# A minibinder for a bacterial DsrE family protein

The target was a bacterial protein of the DsrE family, possibly a single domain of it.

Target sequence: MDETKKYLYLVTHGVESPERSASPFFLATTAALMDHESTMVFTATASGLLKKGVAETIRMKTGGDGATLDFFINQAREAGVRFYVCAPSLDLVGCTVEDLIEIDGVVGGTALNEMAGEADVVISF

Starting design, a 64-residue minibinder: QEFPGSSPAEIAEEARRLLRESKMPKEFADIFVEVFEYQLRRGASLETMQRLARIALPFIEAFN

Predicted starting complex, target first:
């Protein structure tokens, strides 16, 4: 009997590494489609990916004209992936929660450590 | 494109074909196929398989 697991995806790269941005959303999406609890936490510069208007400008080079990052974000959200942003990440990129697309919350270091400690699988990007 | 099957098995078969014929990176396509097979194996409902298809189809189209 398969059991529900808690997947935690740590995203550490932002707009400065656009070629790395889609994979965490894709993997988080598929974990959610397997009916696992799928959570993404955006740390370091990664919160910049969630700033309104940004994901639409990041084109994936994995086929034809490619999709933009906002497609991957929307599919993850539709699959039930939850998005959290680390407060220090917001400070680092110079934005506030109001500058971001809809997210599930902001976490500090204590909360992130607790999330990681409760997770069955932690994958860092 | 809509998946025409009316059973979980038919939906999984059509999804497998479309994912493997797509221009999606093979790693992504293979992972998606495994998700359909995983859910089929555990006896997922028709509604669950239709939800999987609804999420998978836009990925297939995005890479064409």
């Amino acid at each position: 009997m398969d059991e529900t697991k808690k997947y935690l995806y740590l995203v550490t790269h932002g707009v400065e590494s656009p070629e790395r941005s889609a994979s965490p959303f894709f993997l988080a999406t598929t974990a959610a489609l397997m009916d696992h609890e799928s959570t993404m936490v955006f740390t370091a510069t990664a919160s910049g990916l969630l700033k309104k208007g940004v994901a639409e400008t990041i084109r994936m080079k994995t086929g034809g004209d490619g999709a933009t990052l906002d497609f991957f974000i929307n599919q993850a959200r539709e699959a039930g992936v939850r998005f959290y942003v680390c407060a220090p990440s917001l400070d680092l990129v110079g934005c506030t929660v109001e500058d971001l697309i809809e997210i599930d919350g902001v976490v500090g270091g204590t909360a992130l450590n607790e999330m990681a400690g409760e997770a069955d699988v932690v994958i860092s990007f | 494109q809509e998946f025409p099957g009316s059973s979980p098995a038919e939906i999984a078969e059509e999804a497998r074909r479309l994912l493997r014929e797509s221009k999606m990176p093979k790693e992504f396509a293979d992972i998606f196929v495994e998700v359909f097979e995983y859910q089929l194996r555990r006896g997922a409902s028709l509604e669950t398989m239709q939800r999987l298809a609804r999420i998978a189809l836009p990925f297939i189209e995005a890479f064409n």

The site was a largely helical surface where the target's Phe26, Thr30, Leu33, Met34, Phe71 and Phe72 formed a mostly nonpolar patch, bordered by Asp35, Gln75 and Glu78. The binder faced it with its second and third helices. Every structure and binding effect described here was computed rather than measured. Each step mutated the baseline, meaning the best design up to that point.

## Step 1: Tyr38Ala/Gln39Ser/Ala62Phe/Phe63Tyr

Predicted binding was far weaker, and the baseline stayed. Binder Tyr38 had rested on target Met34, while Gln39 hydrogen-bonded to target Asp35 and the Leu33 backbone. Binder Ala62 and Phe63 had lain against target Phe71 and Phe72, respectively. The variant could not be placed reliably, so trimming one end of the interface and enlarging the other were both possible causes.

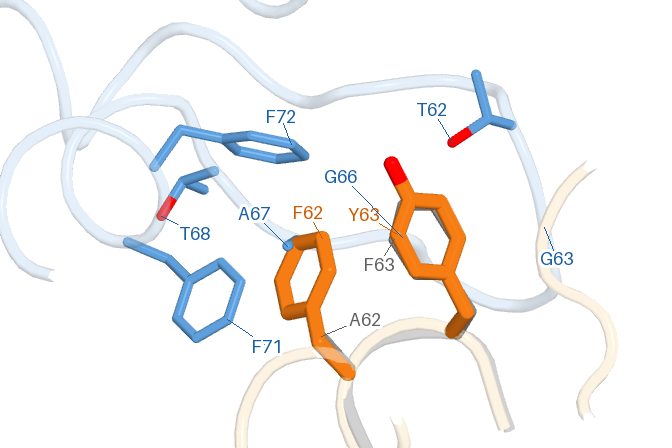
Ala62Phe/Phe63Tyr laid onto the earlier pose near target Thr62, Phe71 and Phe72, with old side chains gray, new ones orange and target residues blue. Each close-up shows one of several predicted models, with close polar atoms joined by dashes; the text counts only contacts that most of the models share.

## Step 2: Tyr38Arg

This mutation left predicted binding about the same and was not kept. Arginine lay against target Met34 as tyrosine had, and binder Gln39 and Arg42 also reached that residue. The long aliphatic stem of arginine could apparently stand in for the ring.

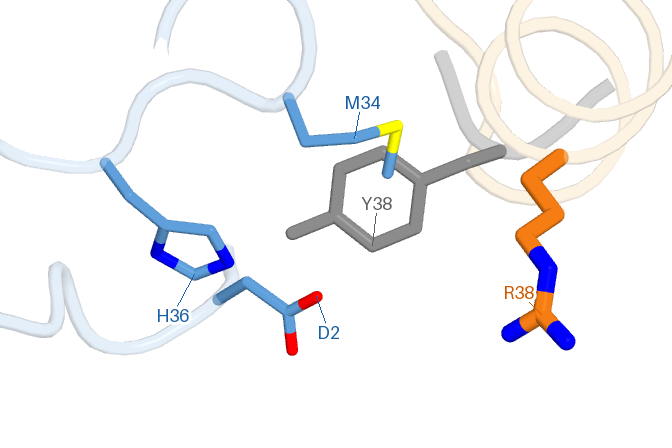
Tyr38Arg beside target Asp2, Met34 and His36.

## Step 3: Phe32Tyr/Tyr38Phe/Arg54Asn/Phe59Tyr

The variant was discarded with much weaker predicted binding, and no dependable pose emerged. Binder Phe32 had covered target Phe26 and Leu33, and Phe59 had sat among target Phe26, Phe71, Phe72 and Gln75. Adding hydroxyls in such nonpolar surroundings may have been costly, though neither was tested alone. Binder Arg54 had made no lasting target contact.

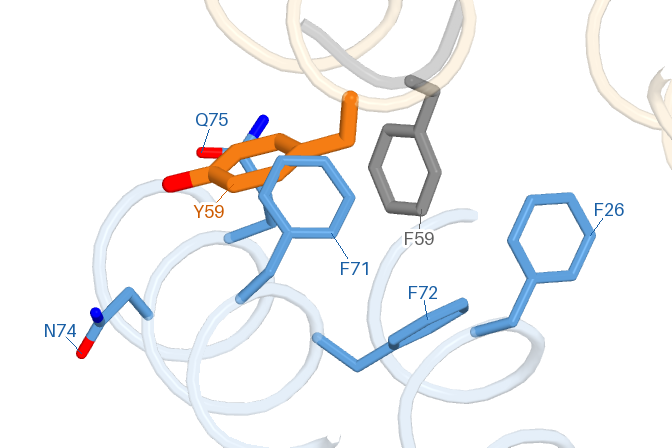
Phe59Tyr laid onto the earlier pose among target Phe26, Phe71, Phe72 and Gln75.

## Step 4: Lys23Glu/Phe32Pro/Tyr38Pro/Gln39Phe

Predicted binding weakened, so the baseline stood. The binder took a different pose, in which Pro32 had no steady target contact, Pro38 only grazed target Met34, and Glu23 lost the lysine's faint touch on target Thr62. Binder Phe39 traded hydrogen bonds for packing on target Thr30, Leu33 and Met34. Proline lacks a backbone amide hydrogen, and the pair may have distorted the second helix.

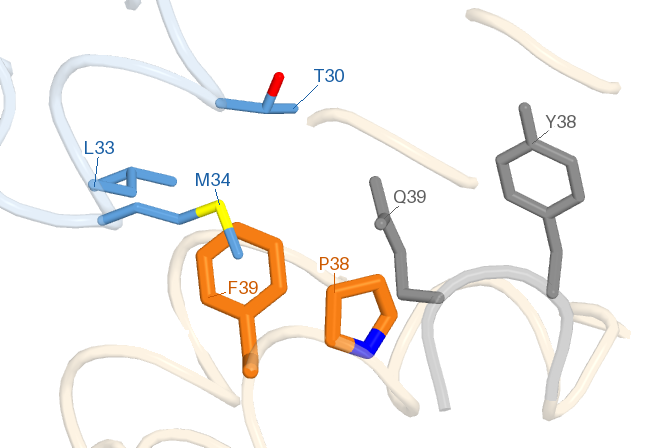
Gln39Phe and Tyr38Pro near target Thr30, Leu33 and Met34, with the old binder laid onto the new pose.

## Step 5: Phe28Val/Phe32Met/Arg51Tyr/Phe59Leu

These mutations made predicted binding far weaker and were dropped. All three binder phenylalanines had touched target Phe26, and Arg51 had hydrogen-bonded to the target's Ala79 backbone. No convincing complex was found, plausibly because so much aromatic surface went at once.

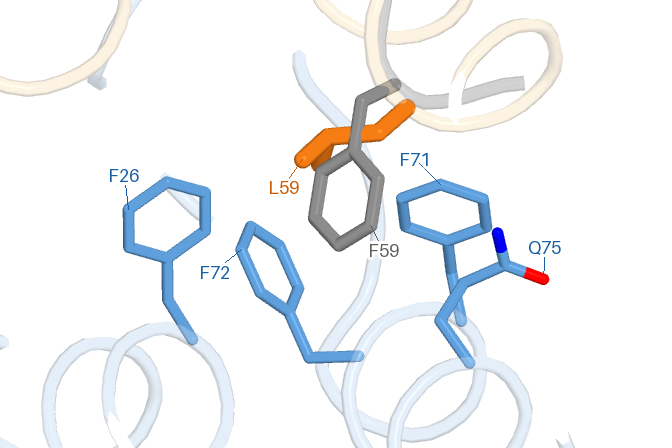
Phe59Leu laid onto the earlier pose beside target Phe26, Phe71, Phe72 and Gln75.

## Step 6: Phe28Leu/Ile31Trp/Leu52Tyr/Ala62Thr

A large loss of predicted binding ruled this set out. Binder Phe28 and Ile31 had met target Phe26, while Leu52 touched target Leu33 and Ala62 touched target Phe71. The variant's placement was uncertain. Larger side chains at binder positions 31, 52 and 62 may have crowded the interface, but no single cause could be separated.

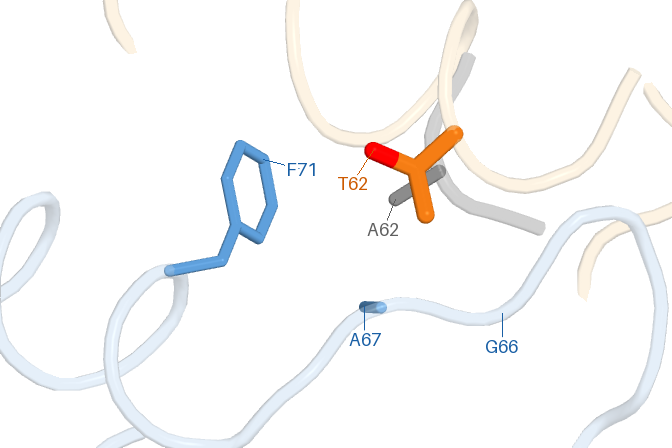
Ala62Thr next to target Gly66, Ala67 and Phe71.

## Step 7: Phe63Glu

Glutamate gave weaker predicted binding and was not adopted. The binder's ring had packed against target Thr62 and Phe72, whereas Glu63 touched target Gly66 and hydrogen-bonded to the Ala67 backbone. Binder Phe59 also lost target Phe26, and Val35 lost target Thr30 and Met34. The polar contact seemed a poor exchange for that packing.

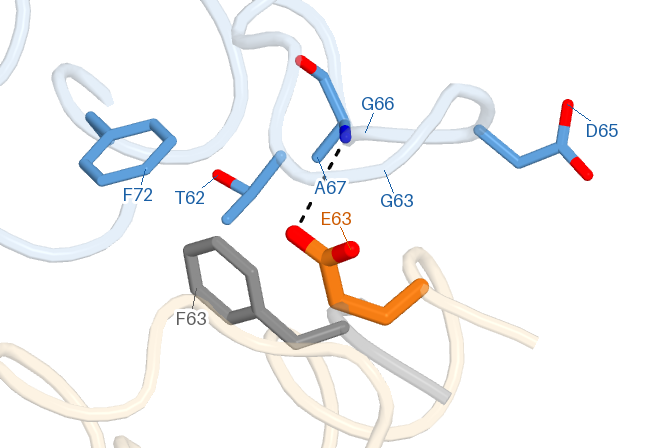
Phe63Glu beside target Thr62, Gly66, Ala67 and Phe72.

## Step 8: Arg42Gln

Predicted binding grew stronger, and this variant became the baseline. Binder Arg42 had formed a salt bridge with target Asp35, while Gln42 merely brushed target Met1 and Asp2. Binder Phe32 gained contact with target Thr30. These changes did not clearly explain the gain, but the salt bridge was evidently dispensable.

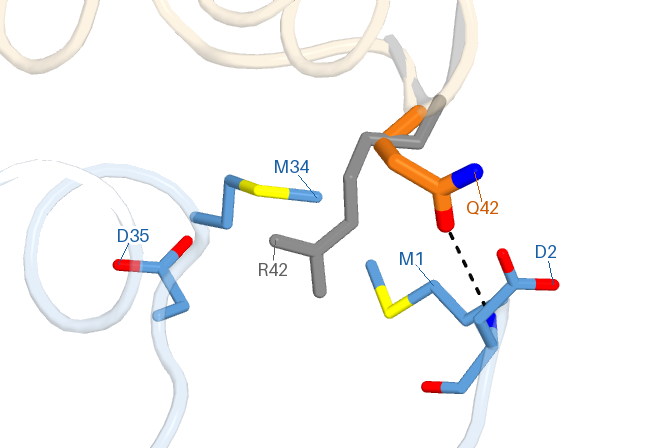
Arg42Gln near target Met1, Asp2, Met34 and Asp35.

## Step 9: Phe59Trp

With tryptophan, predicted binding was far weaker, and phenylalanine was retained. This one mutation left the binder without a reliable pose. The space bounded by target Phe26, Phe71, Phe72 and Gln75 probably fitted a phenyl ring too closely to accept an indole.

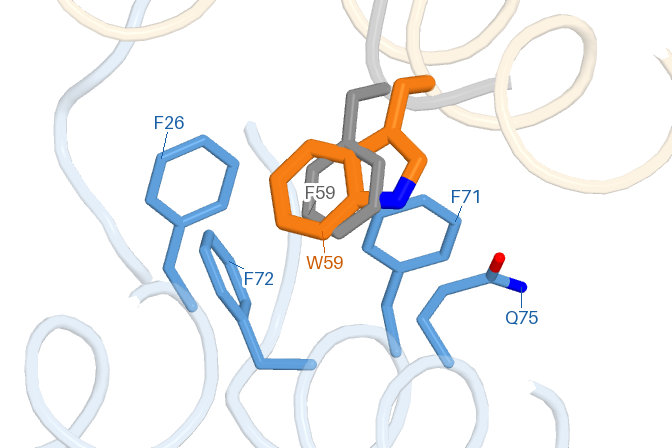
Phe59Trp among target Phe26, Phe71, Phe72 and Gln75.

## Step 10: Pro58Arg

Arginine strengthened predicted binding and was carried forward. It kept the proline's contact with target Phe71, adding a hydrogen bond to target Gln75 and a salt bridge with Glu78. Binder Phe28 and Ile31 touched more of the target, although Arg51 and Ile55 lost hydrogen bonds and Phe32 left target Thr30. The gain could have come from the polar contacts or from removing a proline from the third helix.

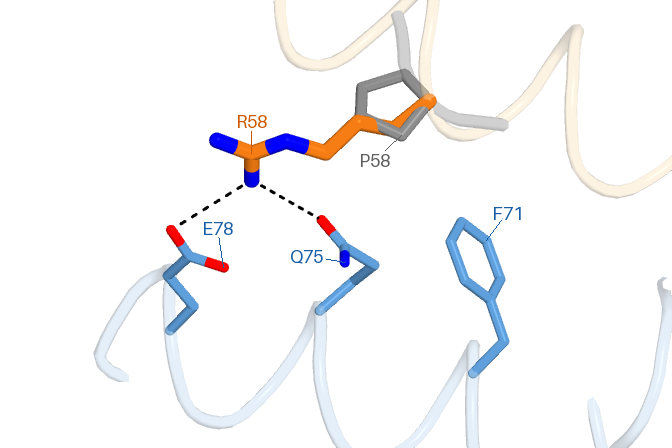
Pro58Arg with target Phe71, Gln75 and Glu78.

## Step 11: Phe28Trp

Stronger predicted binding made this the new baseline. Binder Trp28 preserved the phenylalanine's contacts with target Ser23, Phe26 and Phe72 and extended to Ala22. Unlike position 59, this spot appeared to have room for a larger ring to cover more surface.

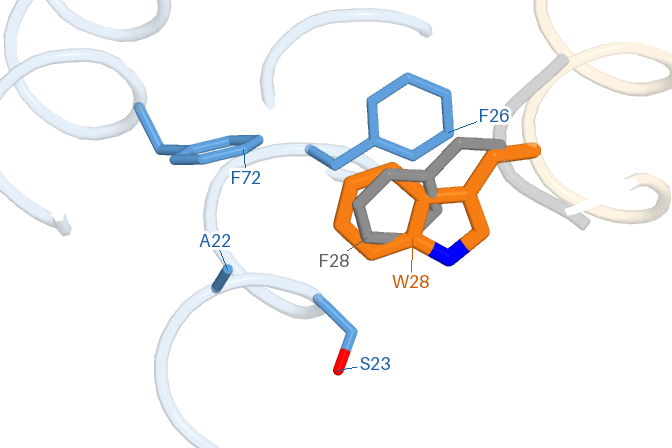
Phe28Trp against target Ala22, Ser23, Phe26 and Phe72.

## Step 12: Tyr38Arg

On the updated baseline, this mutation again made little difference to predicted binding and was set aside. Binder Arg38 kept the tyrosine's packing on target Asp2 and Met34, formed a salt bridge with Asp2 and hydrogen-bonded to the target backbone at Glu3 and Met34. Binder Arg41 also paired with target Asp2, while Gln42 lost a hydrogen bond to it. Polar contacts at this edge may have done little more than replace water.

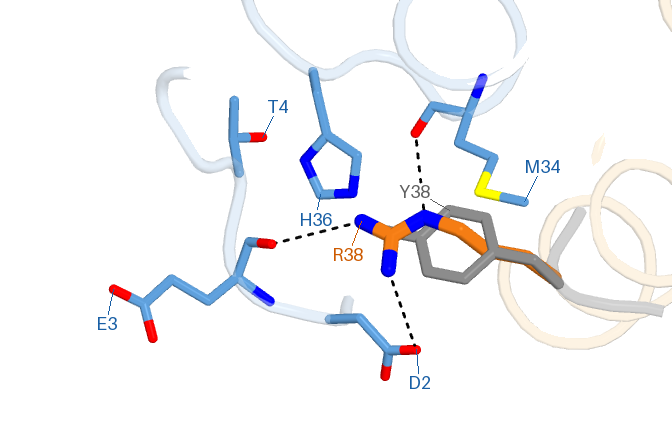
Tyr38Arg near target Asp2, Glu3, Met34 and His36.

## Step 13: Val35Leu

Predicted binding became much weaker, and valine stayed. Binder Val35 had nestled against target Thr30, Leu33 and Met34, but leucine lost Thr30. Binder Ile31 also lost target Leu27, Phe32 lost target Leu33, and Gln42 lost its bond to target Asp2. The longer side chain likely pushed the second helix out of its close fit.

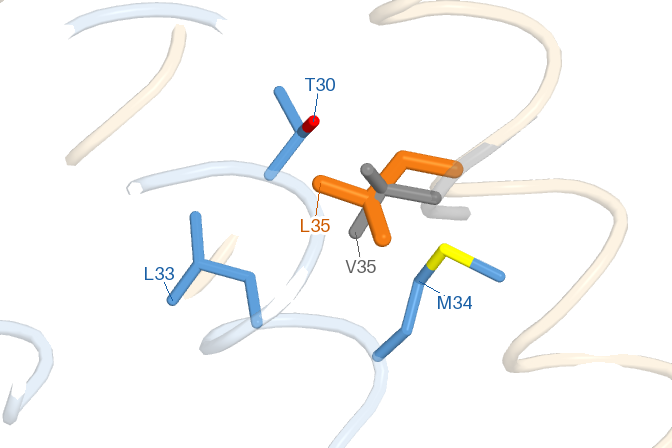
Val35Leu against target Thr30, Leu33 and Met34.

## Step 14: Ile31Val/Glu34Asp/Tyr38Asp/Leu52Ile

Predicted binding was essentially unchanged, as was the baseline. Binder Val31 held target Phe26 and Thr30 but no longer reached Leu27, Asp34 just touched target Met34, and Ile52 stayed on target Leu33. Binder Asp38 still met target Met34 but brought a like charge near target Asp2, which binder Arg41 now paired with. Binder Gln39 moved its hydrogen bonding to the target's Met34 backbone. The set was tolerated, though opposing effects might have cancelled.

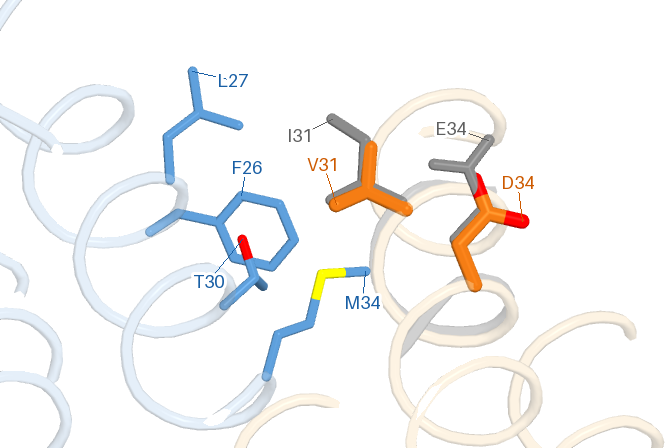
Ile31Val/Glu34Asp near target Phe26, Leu27, Thr30 and Met34.

## Step 15: Trp28Phe/Glu34Met/Gln39Asp/Phe63Leu

This combination was far weaker in predicted binding and was abandoned. It undid the favorable binder Trp28, removed the Phe63 ring from target Phe72, and put an acid at position 39, where glutamine had bonded to target Asp35. Binder Glu34 had lacked a steady contact. With no trustworthy pose, lost packing and charge repulsion remained only possible explanations.

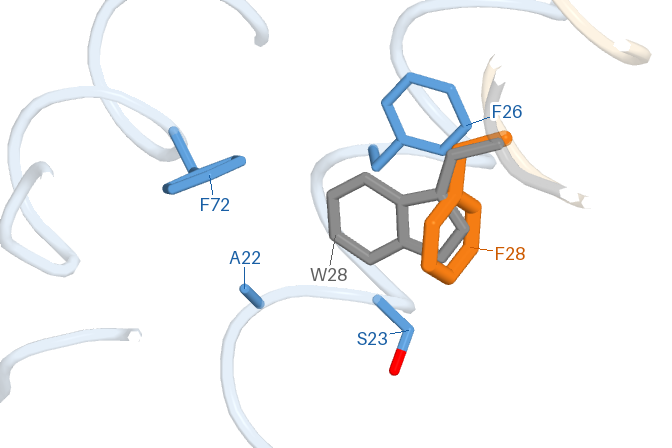
Trp28Phe laid onto the earlier pose by target Ala22, Ser23, Phe26 and Phe72.

## Step 16: Glu2Pro/Ala9Arg/Leu52Val/Ile55Phe

Predicted binding was stronger, and all four mutations entered the baseline. Binder Ile55 had been touching only target Leu33, whereas Phe55 spanned Leu33, Gln75, Glu78 and Ala79. Binder Val52 kept just a light touch on target Leu33, and Phe59 gained target Thr29. Binder positions 2 and 9 had no steady target contact before or after. The broader ring at 55 was a plausible contributor, but it was never isolated.

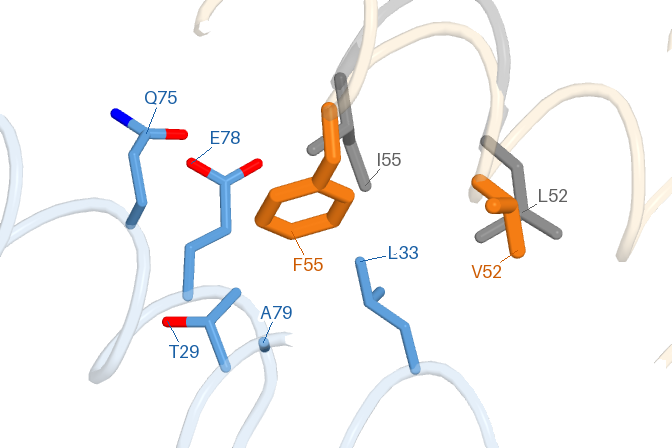
Ile55Phe and Leu52Val near target Thr29, Leu33, Gln75, Glu78 and Ala79.

## Step 17: Phe32Tyr/Phe59Arg/Phe63Val/Asn64Asp

The result was far weaker predicted binding, so the baseline held. The pose shifted, with binder Tyr32 leaving target Phe26 and hydrogen-bonding to Gln75. Binder Arg59 paired with target Glu78 but lost Phe26, Thr29 and Phe72. Binder Val63 and Asp64 lost steady contact, and Trp28 left target Ala22 and Ser23. The new polar bonds apparently could not make up for the disrupted aromatic core.

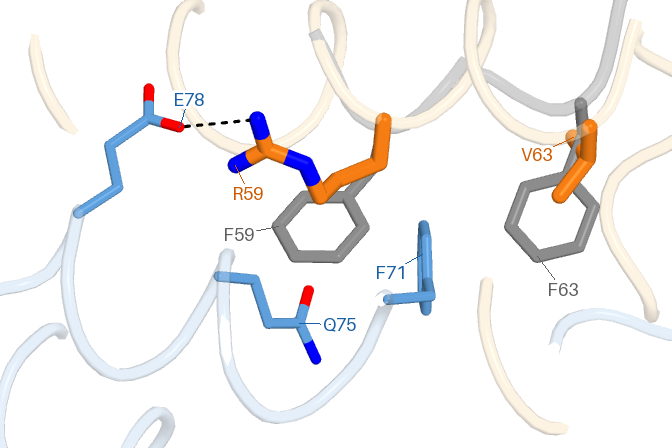
Phe59Arg/Phe63Val with target Phe71, Gln75 and Glu78, the old binder laid onto the new pose.

## Step 18: Arg58Leu

Predicted binding stayed about level, and arginine was kept. Binder Leu58 packed on target Phe71 but gave up the bonds to Gln75 and Glu78. This suggested that the gain in step 10 owed more to replacing proline, or to a longer side chain against Phe71, than to charge pairing.

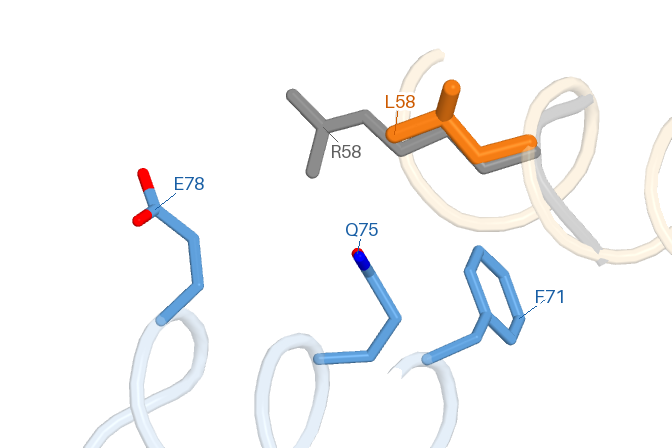
Arg58Leu beside target Phe71, Gln75 and Glu78.

## The resulting design

The best design came from step 16 and carried Glu2Pro/Ala9Arg/Phe28Trp/Arg42Gln/Leu52Val/Ile55Phe/Pro58Arg. Its predicted binding was far stronger than the starting design's, and its interface was modelled with confidence.

Final sequence: QPFPGSSPREIAEEARRLLRESKMPKEWADIFVEVFEYQLRQGASLETMQRVARFALRFIEAFN

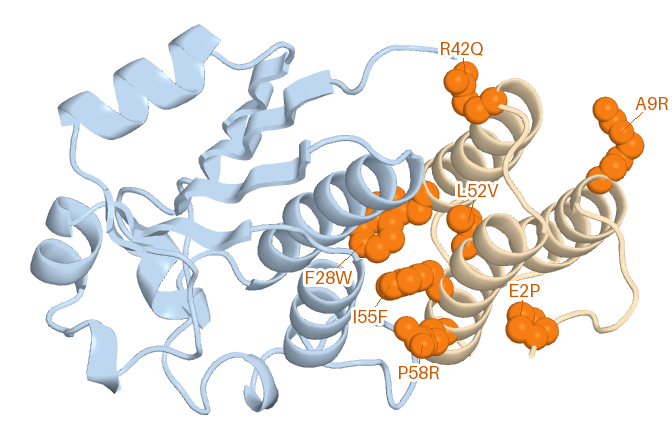
The final complex, with the target pale blue, the binder pale orange and side chains that differ from the start as orange spheres.

## What this target wants from a binder

The predictions favored a closely fitted nonpolar core over target Phe26, Thr30, Leu33, Phe71 and Phe72. Single mutations supported tryptophan at binder position 28, compact valine at 35, and phenylalanine at 59 and 63. Binder Phe32 and Phe55 completed the aromatic surface, though their evidence came only from combined mutations.

The edges were more permissive. Binder position 58 did better with arginine than proline, and leucine served about as well as arginine. Glutamine was favored over arginine at 42, while 38 accepted varied side chains against target Met34. Binder Gln39 supplied hydrogen bonds but was never changed alone.

The predictions argued against extra bulk at binder positions 35 and 59, glutamate at 63 and, less directly, polar replacements at 32 and 59 or prolines in the second helix. Added salt bridges were no dependable route to stronger predicted binding, especially when core packing was lost.